# Redesigning a minibinder for the RasGRF1 PH domain

The starting design is a 65-residue, three-helix minibinder that lies against the β-strands and neighbouring loops of its target, the PH domain of mouse Ras-specific guanine nucleotide-releasing factor 1.

Target sequence: DGTRKGYLSKRSADNPKWQTKWFALLQNLLFYFESDSSPRPSGLYLLEGSICKRAPSPKRGTSSKESGEKQQHYFTVNFSNDSQKTLELRTEDAKDCDEWVAAIARASY

Starting binder: SLYKRAFNLAKQAREIGISRKAFKEVASKKKLSKRMRRLFKLIEEDLEYLDYLDEKSGGSSSSNN

This is the structural model for those sequences.
């Protein structure tokens, strides 16, 4: 309770490239690392007052339909302060997506 | 309370592999509110304390010093 970890792909509104990072949620602190073996974090998001919700696929980005019926499942985190741009996240597993949204929503409260 | 939250965070950090140095590095690079700086400092102290207890119980519990 209050923790969750796993790979997600992220991008911010000012960078169109998706980058896979290892995320670790501790209460309302969302750390991310380059990988699960990285010794130091690449960054931190403070989730207090944020809003996390499922999102549709971004407008006509290239989809990975080559892997059969598996598609990306998207969600976003909007922060309460103006200095943090919207964080876009995705994962290949729908249940993983729902669980992350629930975990982050609880953490933002 | 802030103390209880910091302790719980320190325990959880150890469980998922987030080190004391991770908190220190983020605090040095990210502008944190006064409240968050205090929380991070308490977490760092709790992690150091938990590491000490782990070393003490693992190495000295059978020692009669």
């Amino acid at each position: 309770d209050g923790t969750r970890k796993g790979y997600l792909s992220k991008r911010s509104a000012d960078n169109p490239k998706w980058q896979t990072k290892w995320f670790a949620l501790l209460q309302n602190l969302l750390f991310y690392f380059e990988s699960d073996s990285s010794p130091r974090p690449s960054g931190l998001y403070l989730l207090e007052g944020s809003i996390c919700k499922r999102a549709p696929s971004p407008k006509r980005g290239t989809s990975s339909k080559e892997s059969g019926e598996k598609q990306q499942h998207y969600f976003t985190v909007n922060f309460s302060n103006d200095s943090q741009k919207t964080l876009e996240l995705r994962t290949e597993d729908a249940k993983d997506c729902d669980e992350w949204v629930a975990a982050i929503a609880r953490a933002s409260y | 309370s802030l103390y209880k939250r910091a302790f719980n965070l320190a325990k959880q950090a150890r469980e998922i592999g987030i080190s004391r140095k991770a908190f220190k590095e983020v605090a040095s690079k990210k502008k944190l509110s006064k409240r968050m700086r205090r929380l991070f400092k308490l977490i760092e102290e709790d992690l150091e304390y938990l590491d000490y207890l782990d070393e003490k119980s693992g190495g000295s519990s059978s020692s009669n010093n």

The binder's L9, I16, I18, F23, V26 and F40 cover a largely hydrophobic surface that includes target L26, L29, F31, F33 and L44. Binder E25 forms a salt bridge with target R40.

All structures and binding effects here are computed, not measured. Each mutant is made from, and compared with, the best design so far, called the incumbent. Mutations always refer to the binder.

## 1. E25D+F40Y

Binder E25, in helix 2, pairs with target R40, while binder F40, in helix 3, rests on target L29 and L44. Is this mutant predicted to bind more strongly?

No, it appears to bind far more weakly, and no reliable pose emerges. The shorter aspartate may struggle to reach the arginine, or tyrosine's hydroxyl may sit poorly among leucines.

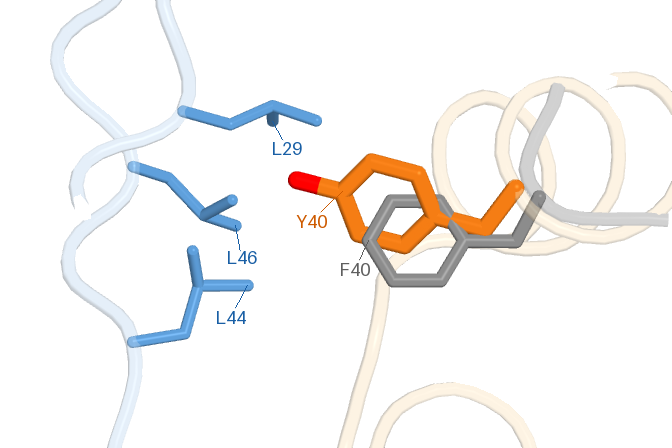
F40Y overlaid on the earlier pose near target L29, L44 and L46, with the old side chain gray, the new one orange and target residues blue. These views use one predicted model apiece and draw its polar contacts as dashes; a bond that most other predictions lack is treated as absent in the text.

## 2. A13E+I18F

Binder A13, in helix 1, grazes target L26. The binder's loop residue I18 nestles against target A24, L26, F31 and F33. Does this mutant retain less affinity than the incumbent?

Yes, it is predicted to retain far less. Its placement is uncertain, but either a charge beside a hydrophobic patch or a bulky ring within it could be responsible.

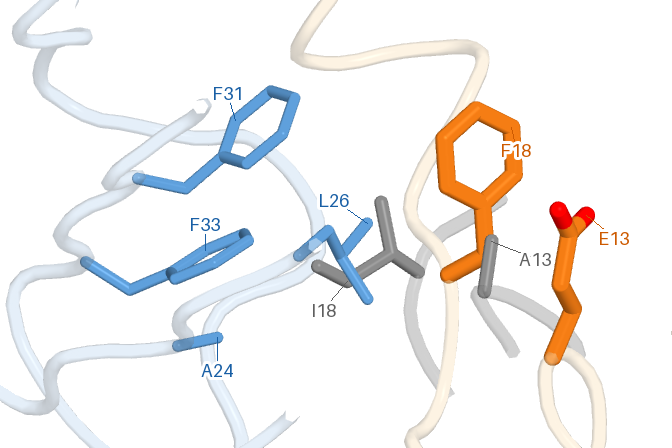
I18F and A13E overlaid on the earlier pose, with target A24, L26, F31 and F33.

## 3. I16V+F40W

Binder I16, in helix 1, touches target L26, and binder F40 meets target L29 and L44. How does this mutant bind compared with the incumbent?

It is predicted to bind more weakly. Valine only brushes target K5, L26 and F33, and tryptophan finds no lasting contact. Binder L32 gains target L46, but binder Q12 loses its hydrogen bond to target D1. Poorer packing at either mutated site may explain the decline.

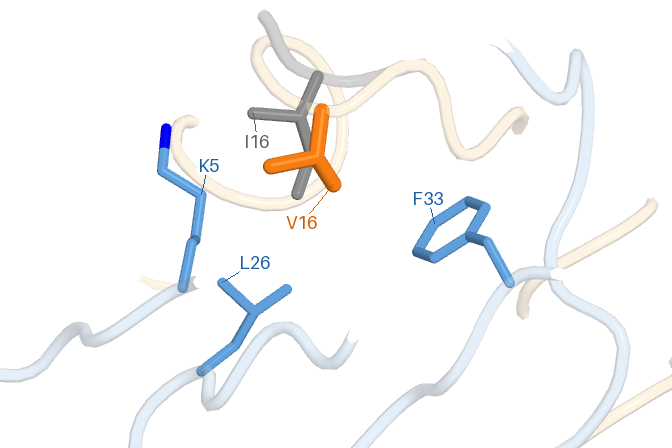
I16V with target K5, L26 and F33, the old binder overlaid on the new pose.

## 4. I18L+F40M

Binder I18 lies against target A24, L26, F31 and F33, and binder F40 against target L29 and L44. Is stronger binding predicted?

No, binding appears far weaker, with no dependable pose. Both replacements are hydrophobic, which suggests that shape matters too at one or both sites.

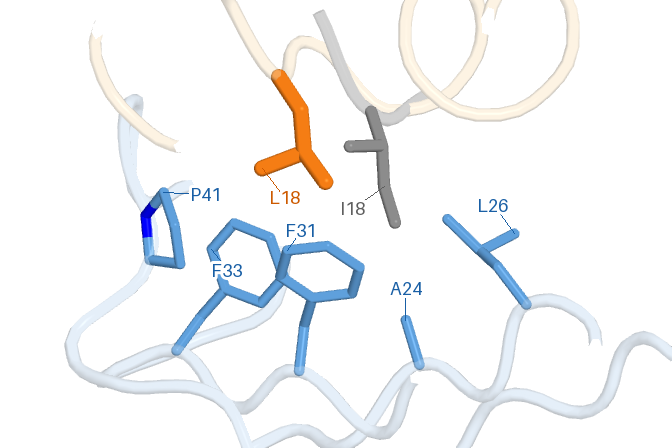
I18L with target A24, L26, F31, F33 and P41.

## 5. Q12W+K30H

Binder Q12, in helix 1, hydrogen-bonds to the backbone of target D1 and touches target T3. The binder's loop residue K30 lies along target L44 and L46. Does this mutant retain less affinity?

Yes, its computed affinity is far lower. With no trustworthy pose, the cause is unclear, though both mutations put a rigid ring in place of a flexible chain.

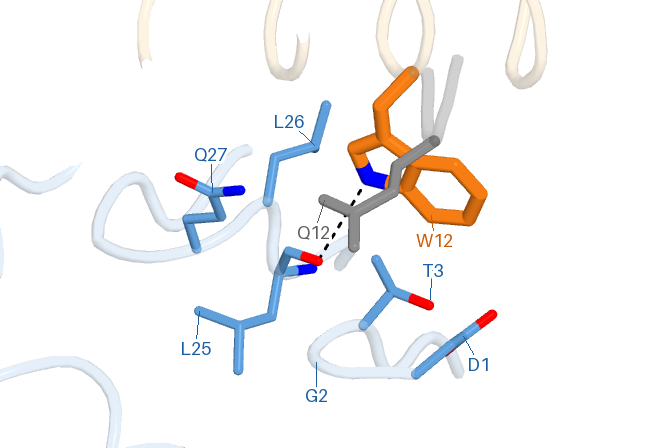
Q12W with target D1, G2, T3, L25, L26 and Q27.

## 6. A22M+M36I

Binder A22, in helix 2, sits on target P41, and binder M36, in helix 3, skims target L29 and L46. How does binding compare with the incumbent's?

It is modelled as weaker. The new methionine reaches target R40 and P41, and the isoleucine meets target E48. Other contacts rearrange: despite some gains, binder I18 loses target L26, binder V26 loses target F31, and binder Q12 loses its hydrogen bond. Extra bulk at position 22 may be shifting the binder.

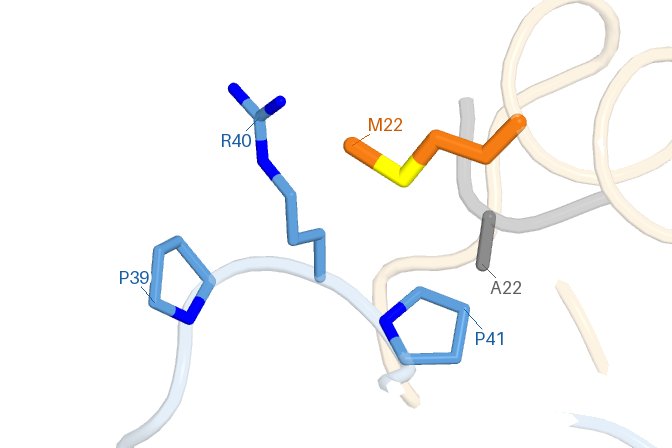
A22M with target P39, R40 and P41.

## 7. I18S+A22Q

Binder I18 covers target A24, L26, F31 and F33, while binder A22 meets target P41. Is this mutant expected to bind more strongly?

No, it appears far weaker and cannot be placed with confidence. Small, polar serine probably leaves the aromatic patch poorly covered, although glutamine may also contribute.

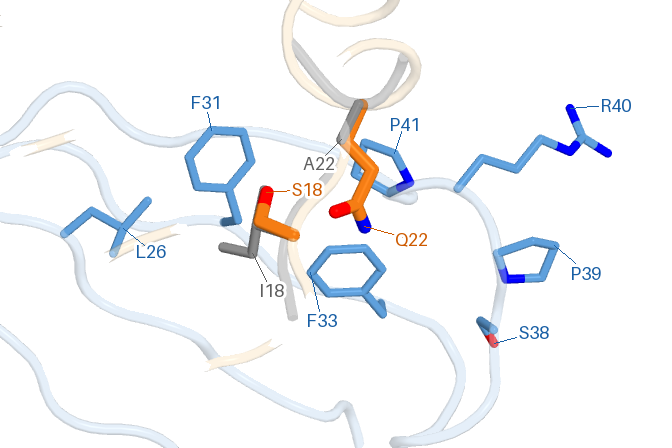
I18S and A22Q overlaid on the earlier pose, with target L26, F31, F33, S38, P39, R40 and P41.

## 8. L9H

Binder L9, in helix 1, presses against target L26, Q27 and L29. Does the mutant retain less affinity?

Yes, far less is predicted. Histidine keeps target Q27 and L29 and hydrogen-bonds to target N28, but both it and binder I18 lose target L26. The new polar bond apparently cannot make up for leucine's hydrophobic fit.

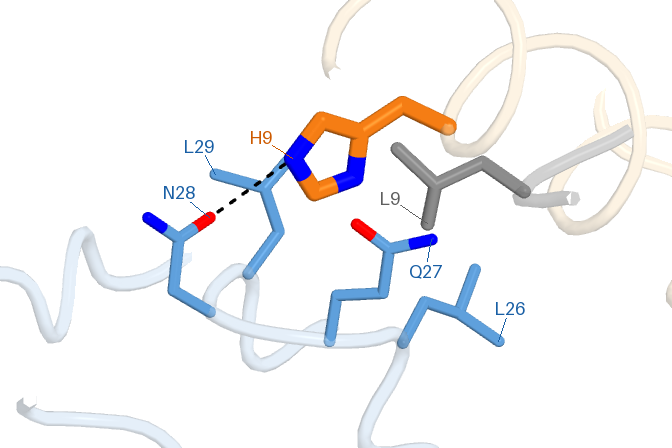
L9H with target L26, Q27, N28 and L29.

## 9. Y3R+K30Q

Binder Y3, in helix 1, has no lasting target contact, while binder K30 leans on target L44 and L46. How does this mutant bind relative to the incumbent?

It is predicted to bind more tightly and becomes the incumbent. Glutamine touches target L44 and hydrogen-bonds to its backbone, while arginine finds no stable partner. An amide anchoring the loop to a target strand is the likelier explanation, though neither mutation is tested alone.

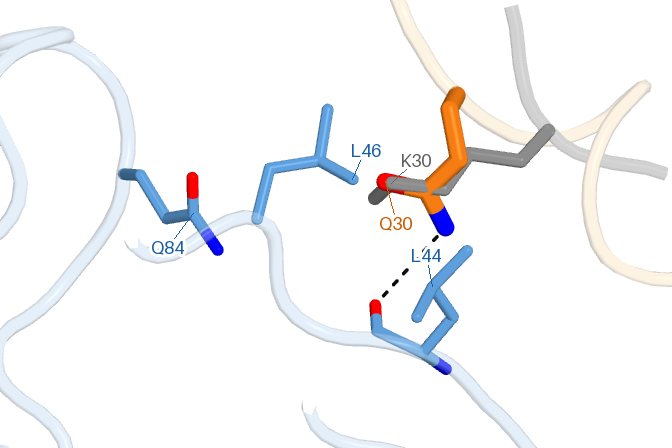
K30Q with target L44, L46 and Q84.

## 10. I16F+A22D

Binder I16 contacts target L26, and binder A22 contacts target P41. Is this mutant predicted to bind more strongly?

No, it appears to bind far more weakly. Phenylalanine spreads over target K5, A24, L26 and F33, and aspartate touches target R40 and P41 without forming a salt bridge. These broader contacts do not explain the loss; crowding or a partly buried charge might.

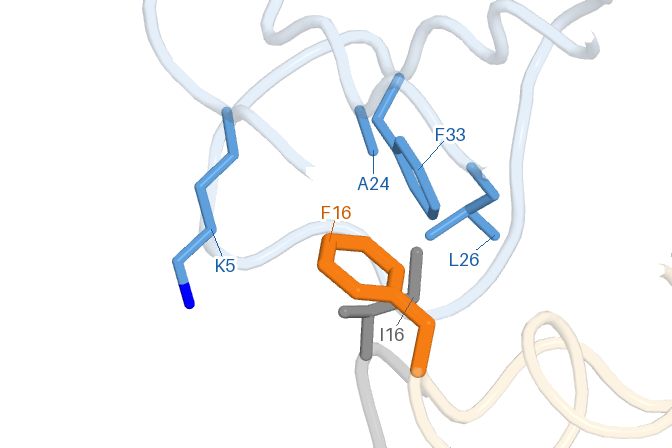
I16F with target K5, A24, L26 and F33.

## 11. K4E+G59E

Neither binder K4, in helix 1, nor binder G59, in the tail, consistently touches the target. Does this mutant retain less affinity?

No, its predicted affinity is about the same, and the incumbent stays. Neither glutamate engages the target. Binder R5 gains a backbone hydrogen bond to target Q27, with no evident benefit.

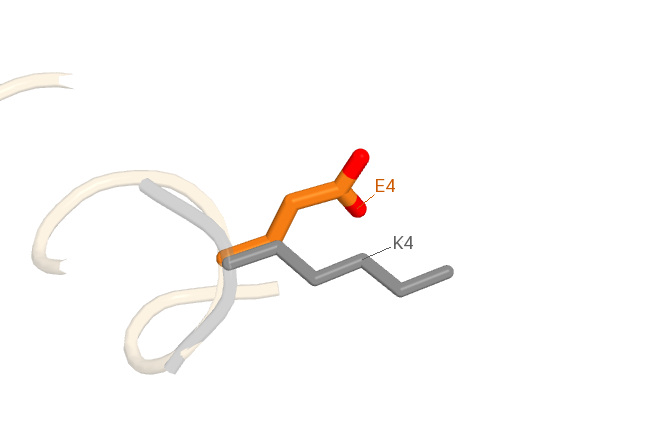
K4E, with no target residue close enough to draw.

## 12. V26A

Binder V26, in helix 2, fits against target F31, P41 and L44. How does the mutant's binding compare?

It is computed to be far weaker. Alanine keeps only target L44, so it is probably too short to fill the space between these hydrophobic residues.

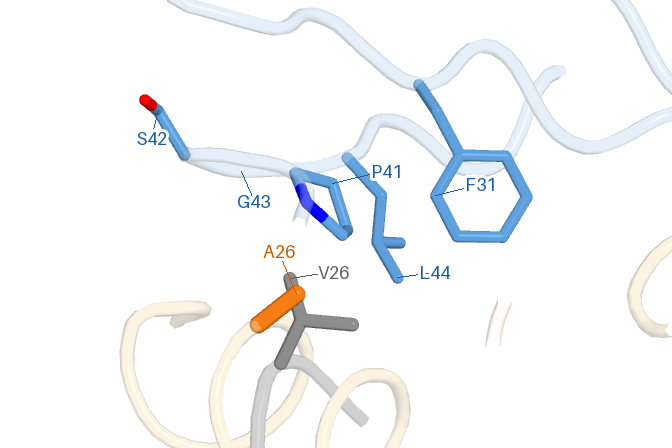
V26A with target F31, P41, S42, G43 and L44.

## 13. A13M+L39F

Binder A13 only grazes target L26, and binder L39, in helix 3, makes no persistent target contact. Is stronger binding predicted?

Yes, the mutant appears to bind more strongly, and both mutations join the incumbent. Methionine lies across target L26 and F31, while phenylalanine just brushes target N28. Binder R5 gains a backbone hydrogen bond to target Q27, and binder M36 reaches target L46. Methionine's flexible, nonpolar chain plausibly fills a gap, but its share of the gain is not isolated.

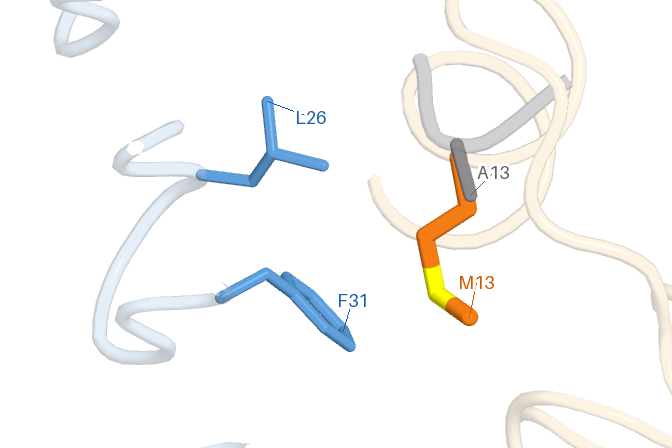
A13M with target L26 and F31.

## 14. L9Y+R35E

Binder L9 touches target L26, Q27 and L29, and binder R35, in helix 3, forms a salt bridge with target E48. Does this mutant retain less affinity?

Yes, it is expected to retain far less. Tyrosine keeps leucine's partners and adds hydrogen bonding to target N28, but the salt bridge disappears, as do the contacts just gained by binder R5 and M36. Charge reversal near target E48, the larger polar ring, or both may be to blame.

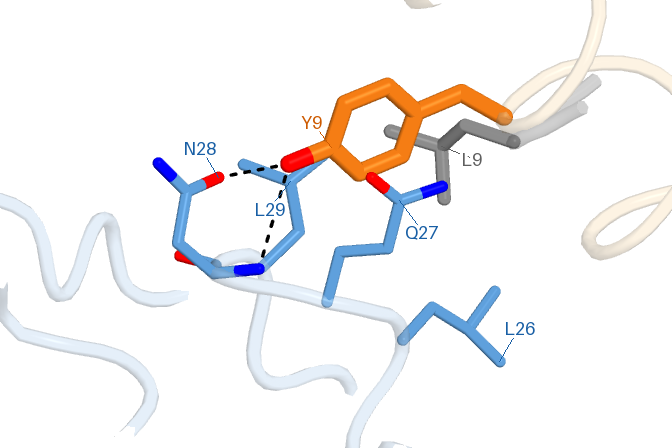
L9Y with target L26, Q27, N28 and L29.

## 15. F39Y+F40M

Binder F39 brushes target N28, and binder F40 now rests on target L29. How does this mutant bind compared with the incumbent?

It is predicted to bind more weakly. Tyrosine hydrogen-bonds to target Q27 and lies against target N28. Methionine contacts target L46 instead of L29, and binder Q30 also reaches target L46. Losing the ring against target L29 may outweigh these additions.

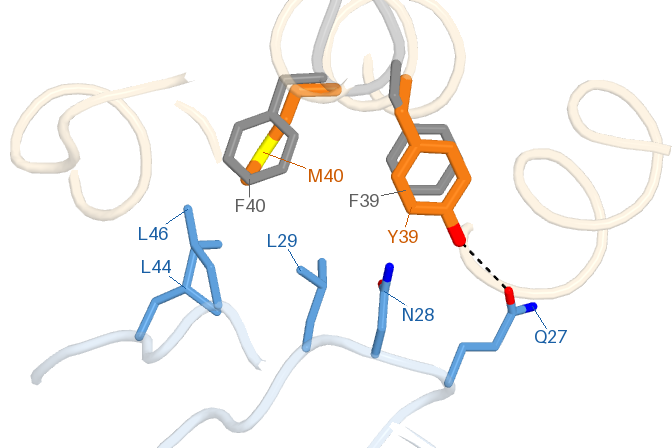
F40M and F39Y with target Q27, N28, L29, L44 and L46.

## 16. F23L+I43V

Binder F23, in helix 2, meets target F31 and L44, while binder I43, in helix 3, skims target L29. Is this mutant predicted to bind more strongly?

No, it appears comparable, so the incumbent stays. Leucine keeps target F31, valine has no stable contact, and binder M36 loses target L46. The lost contacts seem to matter little here.

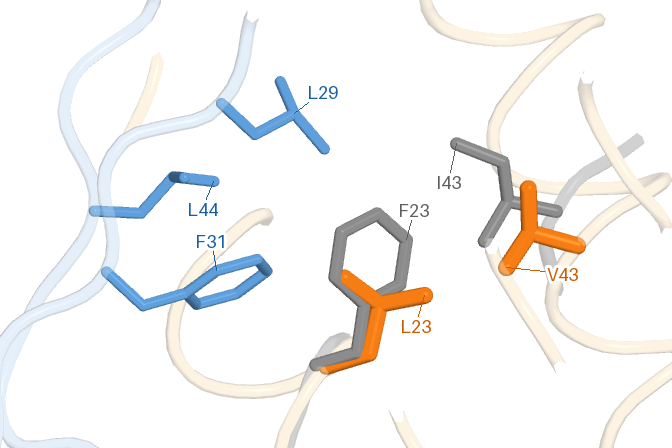
F23L and I43V with target L29, F31 and L44.

## 17. Q12K+K31T

Binder Q12 now lies against target L26, and the binder's loop residue K31 grazes target N81 and S83. Does this mutant retain less affinity?

No, its computed affinity is about the same, and neither mutation is kept. Lysine still touches target L26, probably because its long chain can stand in for glutamine's. Threonine lightly touches target N81.

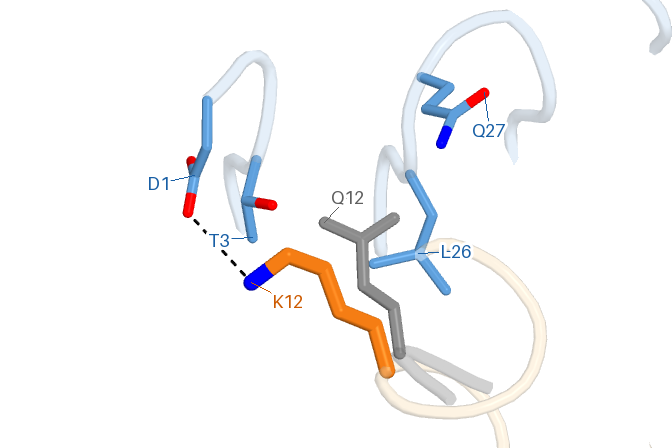
Q12K with target D1, T3, L26 and Q27.

## 18. Q12P+G17M

Binder Q12 contacts target L26, and binder G17, in the loop after helix 1, skims target P39. How does binding compare with the incumbent's?

It is modelled as far weaker. Proline hardly reaches target L26 and methionine only skims target P39, though binder I16 gains target F33. The backbone may be the cause: proline disrupts helices, and glycine allows turns that other residues resist.

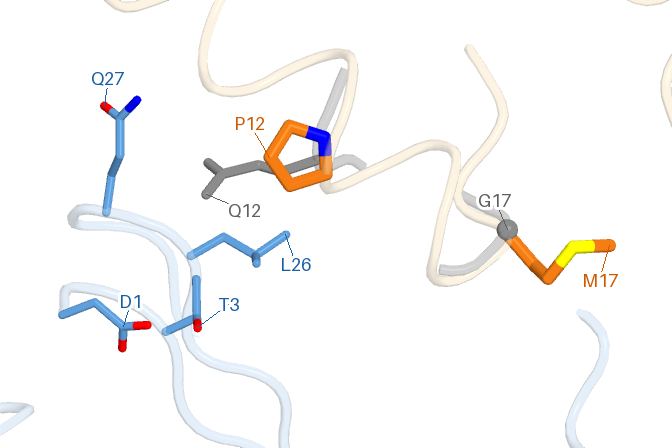
Q12P and G17M with target D1, T3, L26 and Q27.

## 19. V26L

Binder V26 now touches target P41, G43 and L44. Is the mutant predicted to bind more strongly?

Yes, it appears to bind more strongly and becomes the incumbent. Leucine keeps those partners and reaches target F31, while binder I16 gains target F33. Together with V26A, this suggests that the site rewards greater hydrophobic reach, from alanine through valine to leucine.

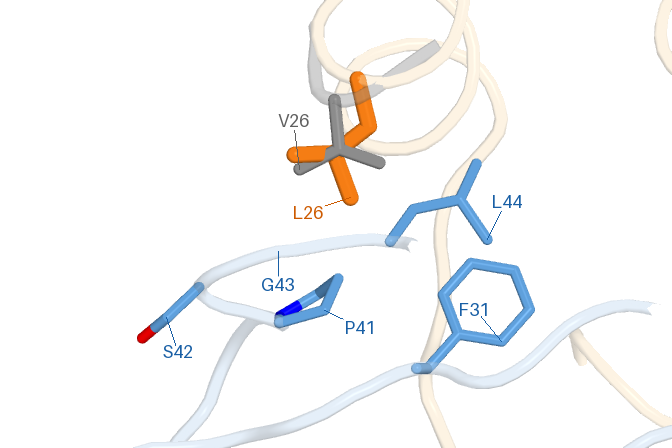
V26L with target F31, P41, S42, G43 and L44.

## What this target wants from a binder

The best design is Y3R+A13M+V26L+K30Q+L39F. It is predicted to bind far better than the start, and its interface is modelled with confidence.

Final binder: SLRKRAFNLAKQMREIGISRKAFKELASKQKLSKRMRRFFKLIEEDLEYLDYLDEKSGGSSSSNN

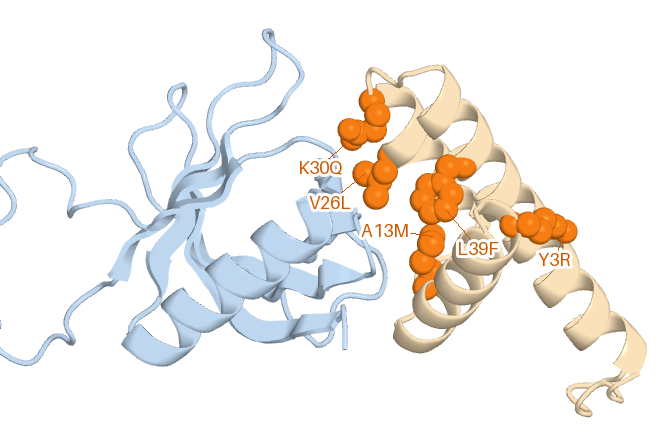
The final complex, with the target pale blue, the binder pale orange and side chains that differ from the start as orange spheres.

The predictions favor well-fitted hydrophobic cover over target L26, L29, F31, F33, P41 and L44. The clearest evidence comes from single mutations, which support leucine at binder positions 9 and 26. Paired mutations suggest, less firmly, methionine at binder position 13, isoleucine at 16 and 18, a small alanine at 22 and phenylalanine at 40.

Around that core, the favored design hydrogen-bonds binder Q30 to the backbone of target L44, and pairs binder E25 with target R40 and binder R35 with target E48. Binder positions 4, 23, 31, 43 and 59 tolerate the replacements tried, and position 12 accepts lysine.

The predictions argue against shrinking binder position 26 or putting a polar ring at 9. More tentatively, they discourage reshaping 16, 18 or 40, enlarging 22, reversing the charge at 35 and placing proline in helix 1. On this surface, an extra hydrogen bond is not expected to make up for a poorer hydrophobic fit.